Nanobody variants against Heyndrickxia ADP-ribose pyrophosphatase

The target is ADP-ribose pyrophosphatase from Heyndrickxia.

Target sequence: MLYHNLAVVVMVKNNDGKILLVDHPYRGWEFPGGYVNRGETIKEAAIREVEEETGIHIIISKFLGIEQDVEKMTCIIILEGATVSGELIHSDEHKGVEYFSVDEALNKMEIQKYKERLKHCVMEENIPFVL

Starting nanobody sequence: QVQLQESGGGLVQPGGSLRLSCAASGFTNDVEVESWVRQAPGEGREWVSSIYLGVPRDYYADSVKGRFTIARDNVKNTLYLLMDSLKSDDTAVYYCARVQVDGGGNVKHYWGQGTQVTVSS

Predicted starting complex, target first:
Amino acid sequence: MLYHNLAVVVMVKNNDGKILLVDHPYRGWEFPGGYVNRGETIKEAAIREVEEETGIHIIISKFLGIEQDVEKMTCIIILEGATVSGELIHSDEHKGVEYFSVDEALNKMEIQKYKERLKHCVMEENIPFVL
Amino acid sequence: QVQLQESGGGLVQPGGSLRLSCAASGFTNDVEVESWVRQAPGEGREWVSSIYLGVPRDYYADSVKGRFTIARDNVKNTLYLLMDSLKSDDTAVYYCARVQVDGGGNVKHYWGQGTQVTVSS
């Protein structure tokens, strides 16, 4: 049987409403996230991936939407998270970790699909979305 | 109504141990994370440790790793901080904190009153 991979990405917001991004060497600035591992819930994967990539501990506050990459057979769950604790770390996987305002984030992101993701995420009348 | 009450603080010699407790009253199934945060005289608040209620994860600040253990008794709805090998730098008011998400996705933060821990030579 053929299945889609399941991934999760998180729009992490701090108390100032800034968005936490990680700078991937090939994709540029993006939401933290990754695949949901076997035996792991979507929430567990989101919390784990954000901590591993950024050092930040979050809670999941909202379901924002779903994206699908049919060619790569991947379903991507998009969640909103709020910062709870932790301190930013530098990981070997990413060149940087930083908070941006929404406008700064849109300017920093290089991949158009990620810009559109962020635009959908910040417009309450558009959530939840399926793309 | 959720209320948080810390206890177990006190005066202890360096190298000693204490167990802090934080009893929560009221109930909700929305609680995601409970934490210990401390504040030393003349300093800002310092995160110490967090435990998730729905996943098997706990985290510690580097300054306390290997010495402190966070634990929870779900039946008593009580959060603990087991502190061993205490140092003078651990002197602070210790607060418990709880983070909840309501049905509308609103994040709510709750804090206790704090309990004093003093480590004196």

All structures and binding outcomes here are computed predictions, not measurements.

What happens when the starting nanobody takes V33->L + S50->R? Predicted affinity falls sharply, and the start remains the best design so far. The binder's V33, in CDR1, rests against target I59 and V84, while S50, in CDR2, hydrogen-bonds to target S85. The variant cannot be placed reliably on the target. Larger side chains may crowd these sites, but either change could be responsible.

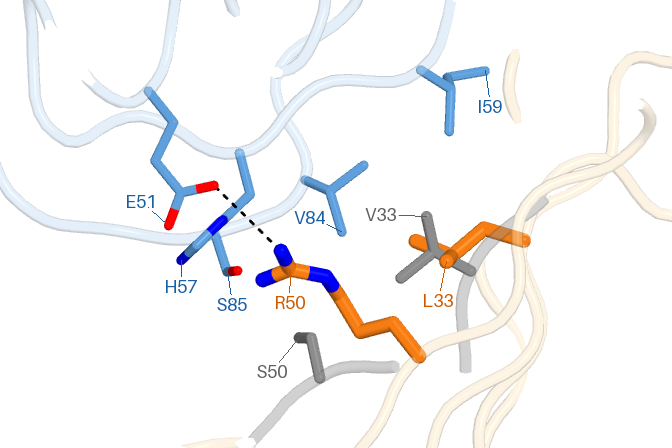
V33->L + S50->R near target H57, I59, V84 and S85, with old side chains gray, new ones orange and target residues blue. The close-ups each come from a single predicted structure, whose polar contacts are dashed; the text counts only contacts that most of the models share.

How does V31->N in CDR1 fare? The modelled interaction gets much stronger, making this the best design so far. Valine has no lasting contact, whereas asparagine lies against target I59 and hydrogen-bonds to the backbone of target I60. An amide suits the exposed backbone of a strand, and that bond probably outweighs the packing that binder E32 and V107 lose against target I59.

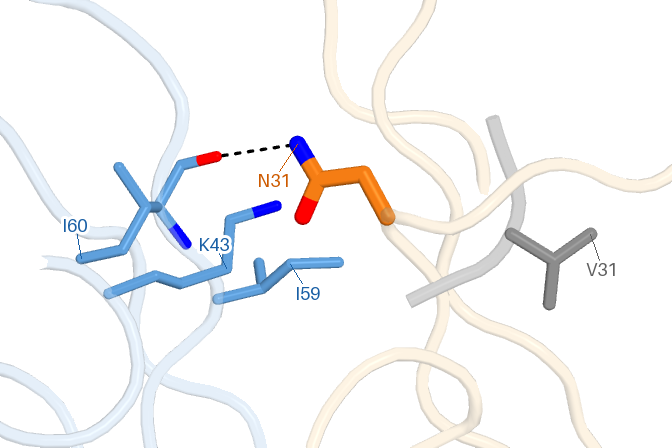
V31->N with target K43, I59 and I60, the old binder laid onto the new pose.

With N31 in place, what does E32->A + R57->I do? It is predicted to be helpful, and both changes are carried forward. In CDR2, R57 forms a salt bridge with target E40 but also presses against the like-charged target R48. Isoleucine instead settles against E44 and I47 on the target helix. Trading repulsion for nonpolar packing could explain the gain, even though binder N31 and V99 loosen from target I59. Binder position 32 only grazes I59 before and after, but its share cannot be separated.

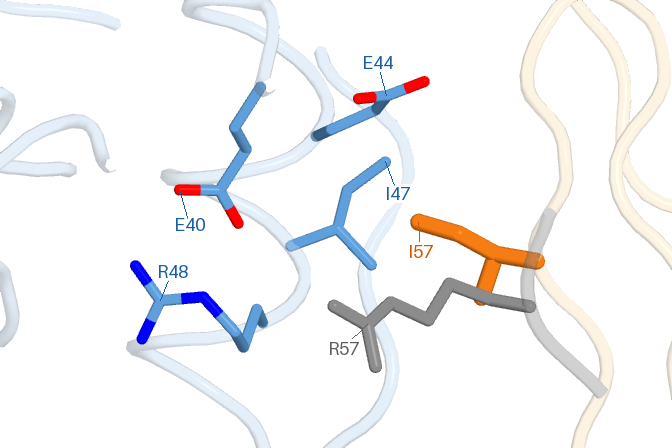
R57->I with target E40, E44, I47 and R48.

What about G105->W in CDR3? This is predicted to destabilize the complex, so glycine stays. Tryptophan lies against target S61 and K62, which glycine only brushes. The added contact does not explain the loss; perhaps the loop needs glycine's flexibility.

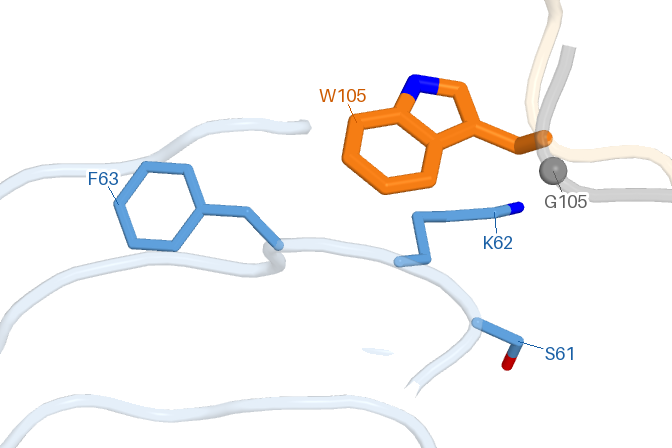
G105->W with target S61, K62 and F63.

What follows from V55->R in CDR2? Predicted affinity drops steeply, and the change is discarded. Valine sits against K43 and E44 of the target helix. Arginine gains a salt bridge to E44, but its packing no longer includes K43. Binder P56 and I57 also lose their contacts with target E44 and I47, respectively, and binder N31 loses its backbone hydrogen bond. The long side chain seems to buy a charge pair by unsettling the wider interface.

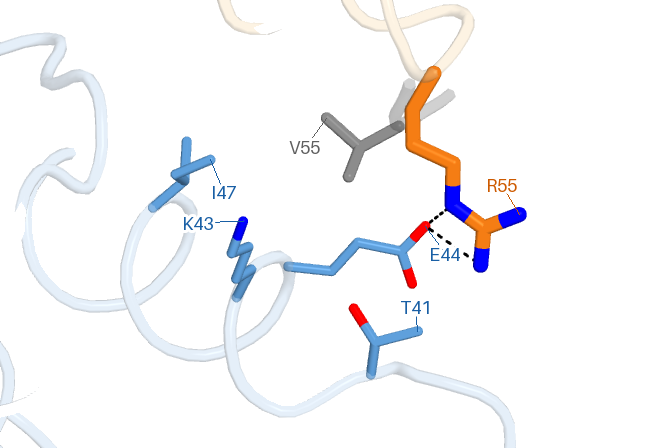
V55->R with target T41, K43, E44 and I47.

How does the complex respond to V33->P? The change is predicted to be strongly deleterious, and valine is retained. Its hydrophobic fit against target I59 and V84 gives way to a model with no dependable binding position. Proline restricts the backbone and removes an amide hydrogen, so it may distort the binder as well as spoil that fit.

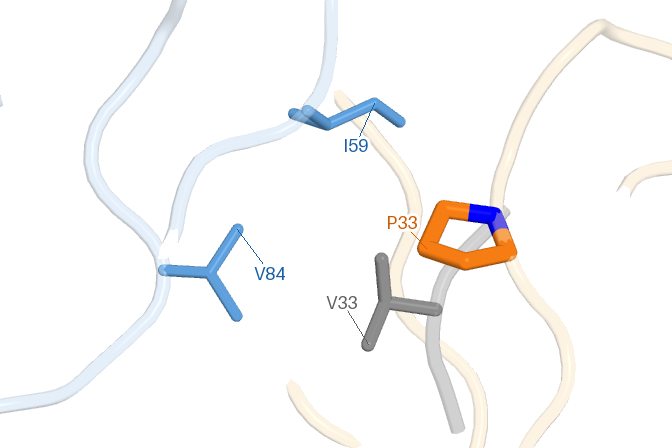
V33->P with target I59 and V84.

And A32->F, one position earlier? The modelled interaction gets weaker, so alanine stays. Both residues merely skim target I59, and the contacts offer no explanation for the difference.

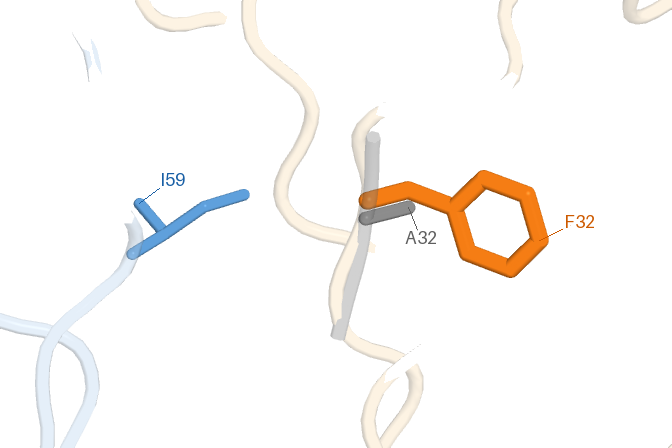
A32->F with target I59.

What does V107->P do in CDR3? It is predicted to be neutral, and the best design so far keeps valine. Proline rests on target A82 just as valine does, and binder N31 regains its packing against target I59. Either compact nonpolar residue apparently serves here, in contrast to binder position 33.

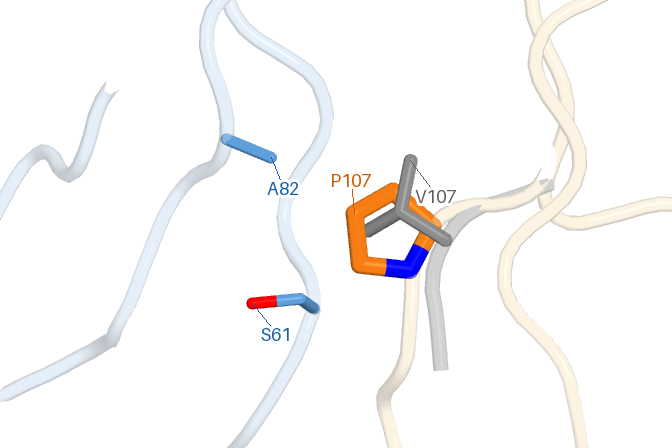
V107->P with target S61 and A82.

Where does N31->F + Y52->N lead? Predicted affinity falls a long way, and neither change is kept. Binder N31 and Y52 hydrogen-bond to the target backbone at I60 and I58, respectively, and the tyrosine also nestles against target I47 and I58. Both bonds vanish: F31 hardly reaches target K43 and I59, and N52 hardly reaches I47 and I58. Binder V55 also slips off target K43. Losing the hold on the strand is the likely cause, though the cost of each change is unknown.

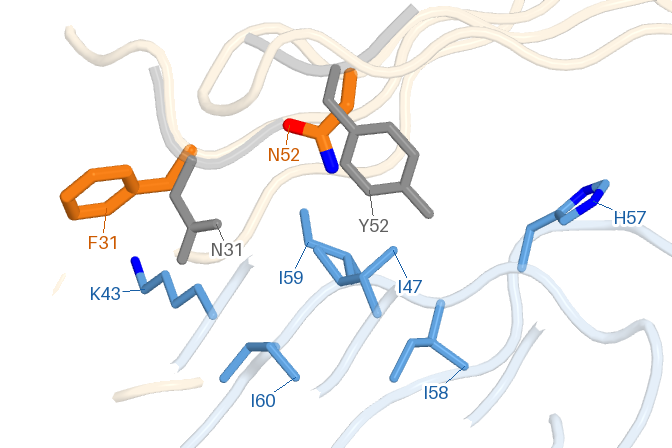
N31->F + Y52->N with target K43, I47, I58, I59 and I60.

What is the effect of Y59->E + G105->L? The pair is predicted to be very harmful and is dropped. Beforehand, the binder's Y59, in CDR2, leans on target E51 and H57, while G105 brushes target S61 and K62. Afterwards, no trustworthy arrangement emerges. Glutamate removes an aromatic surface and could repel target E51, but replacing G105 may contribute too, given the result with tryptophan.

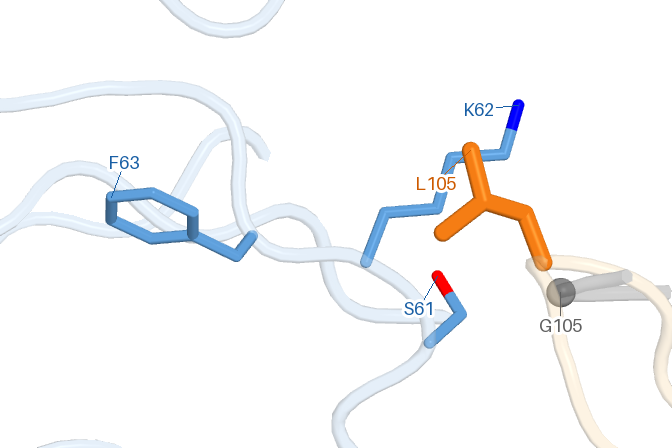
G105->L with target S61, K62 and F63, the variant laid onto the earlier design's pose.

How does G104->E in CDR3 turn out? Predicted affinity is essentially unchanged, and the change is not adopted. Like glycine, glutamate makes only glancing contact with target K62. Opposite charges nearby do not necessarily form a salt bridge.

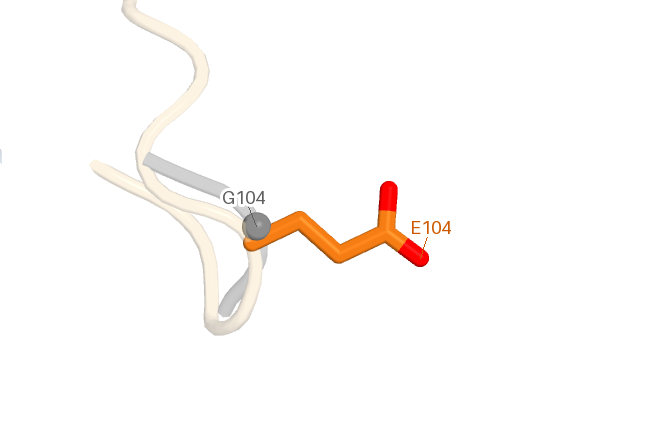
G104->E, with no target residue close enough to be drawn.

What comes of S50->L + Q100->D? The pair is predicted to stabilize the complex, and this variant becomes the best design so far. By now binder S50 scarcely meets target S85, so there is probably little to lose by replacing it. Leucine lays a nonpolar side chain against target H57, and binder N31 again packs against target I59. In CDR3, Q100 has no consistent contact, and D100 just grazes target I59. Leucine offers the more visible explanation, but neither change is tested alone.

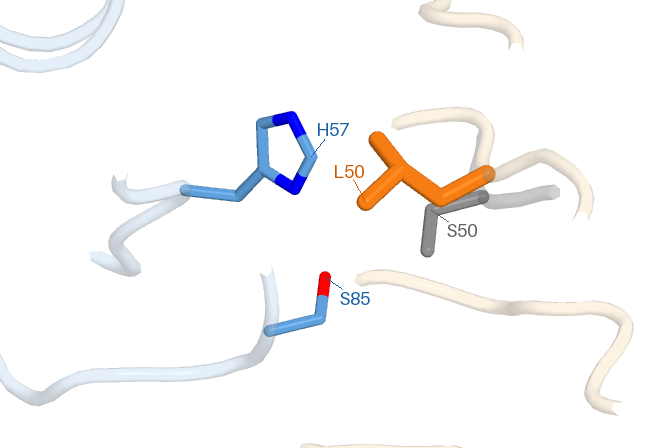
S50->L with target H57 and S85.

From there, what does I57->Y + D100->W bring? The modelled interaction weakens, and both changes are set aside. Tyrosine keeps isoleucine's contact with target I47 but exchanges target E44 for packing and a hydrogen bond with target H57. Tryptophan, like aspartate, only skims target I59. Binder V55 and V99 gain contact with target I47 and I59, respectively, while binder W47 loses target H57 and binder Y59 loses target E51. The new ring may displace its neighbours, although losing D100 could also matter.

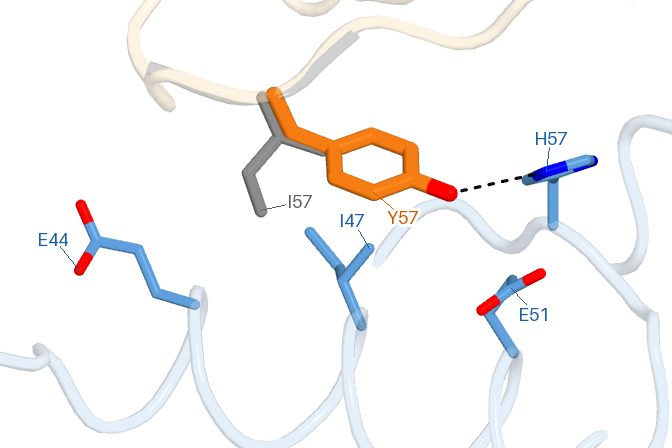
I57->Y with target E44, I47, E51 and H57.

How about G104->F + H109->Q, both in CDR3? They are predicted to be harmless but bring no gain, so neither is kept. Phenylalanine touches target K62 as faintly as glycine does, and glutamine gives up histidine's marginal contact with target N15 and T83. Both positions appear peripheral.

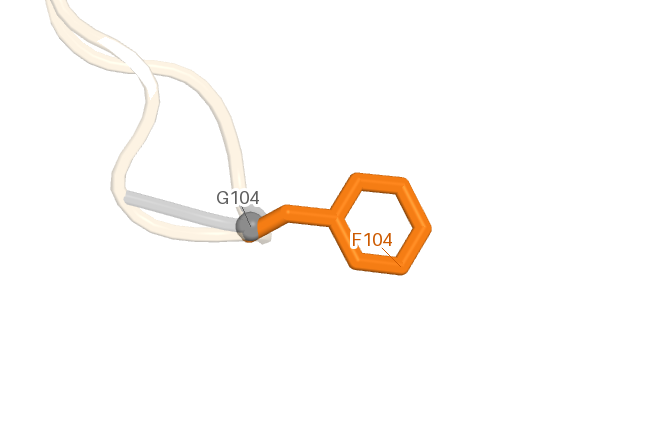
G104->F, with no target residue close enough to be drawn.

What happens with D100->I + V107->M? Predicted affinity falls, and the best design so far stands. Methionine keeps valine's contact with target A82 and adds target I59, which binder V99 now meets too. Binder position 100 still only grazes I59. These extra contacts leave the decline unexplained. Both variants that replace D100 fare worse, but each carries another change.

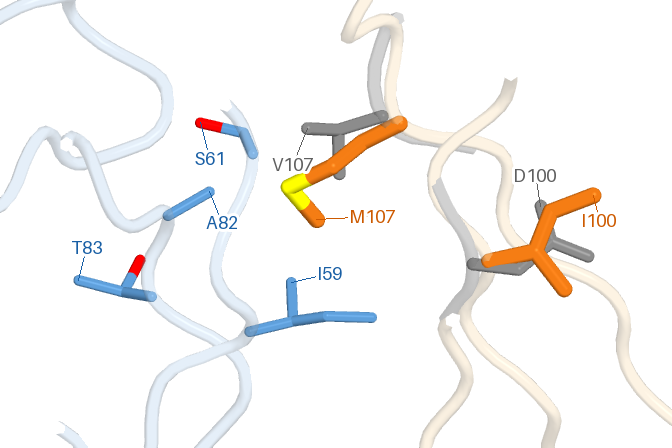
D100->I + V107->M with target I59, S61, A82 and T83.

The best design overall carries V31->N + E32->A + S50->L + R57->I + Q100->D. Its interface is modelled with confidence, and its predicted binding is far stronger than that of the start.

Final sequence: QVQLQESGGGLVQPGGSLRLSCAASGFTNDNAVESWVRQAPGEGREWVSLIYLGVPIDYYADSVKGRFTIARDNVKNTLYLLMDSLKSDDTAVYYCARVDVDGGGNVKHYWGQGTQVTVSS

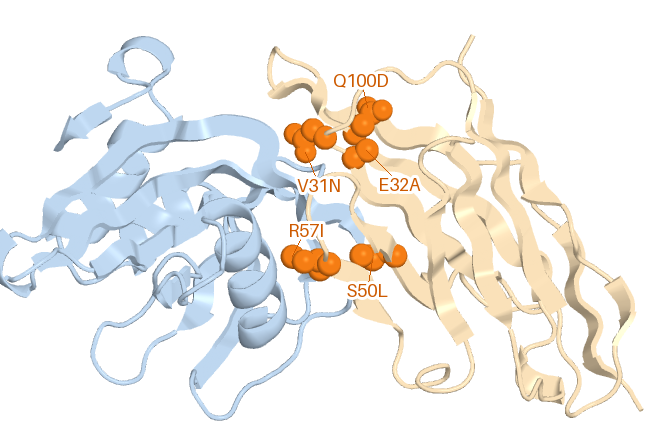
The whole final complex, target pale blue and binder pale orange, with side chains that differ from the start as orange spheres.

So what does this target want from a binder? The predictions favor hydrogen bonds to its strand backbone, from an amide at binder position 31 and a tyrosine at 52, surrounded by nonpolar packing. Compact binder valines at 33, 99, 101 and 107 cover target I59, S61, A82 and V84. Binder V55, P56 and I57 present uncharged surfaces to the target helix at K43, E44 and I47. The binder's aromatic framework W47, aliphatic L50 and aromatic Y59 gather around target H57.

On the binder, the predictions argue against arginine at 55, proline at 33, phenylalanine at 32 and tryptophan at 105. Less certainly, because the changes come in pairs, they discourage arginine at 50 or 57 and replacing Y52, Y59 or D100. Above all, they favor preserving the backbone hydrogen bonds and the fit of neighbouring residues over adding bulk or a salt bridge.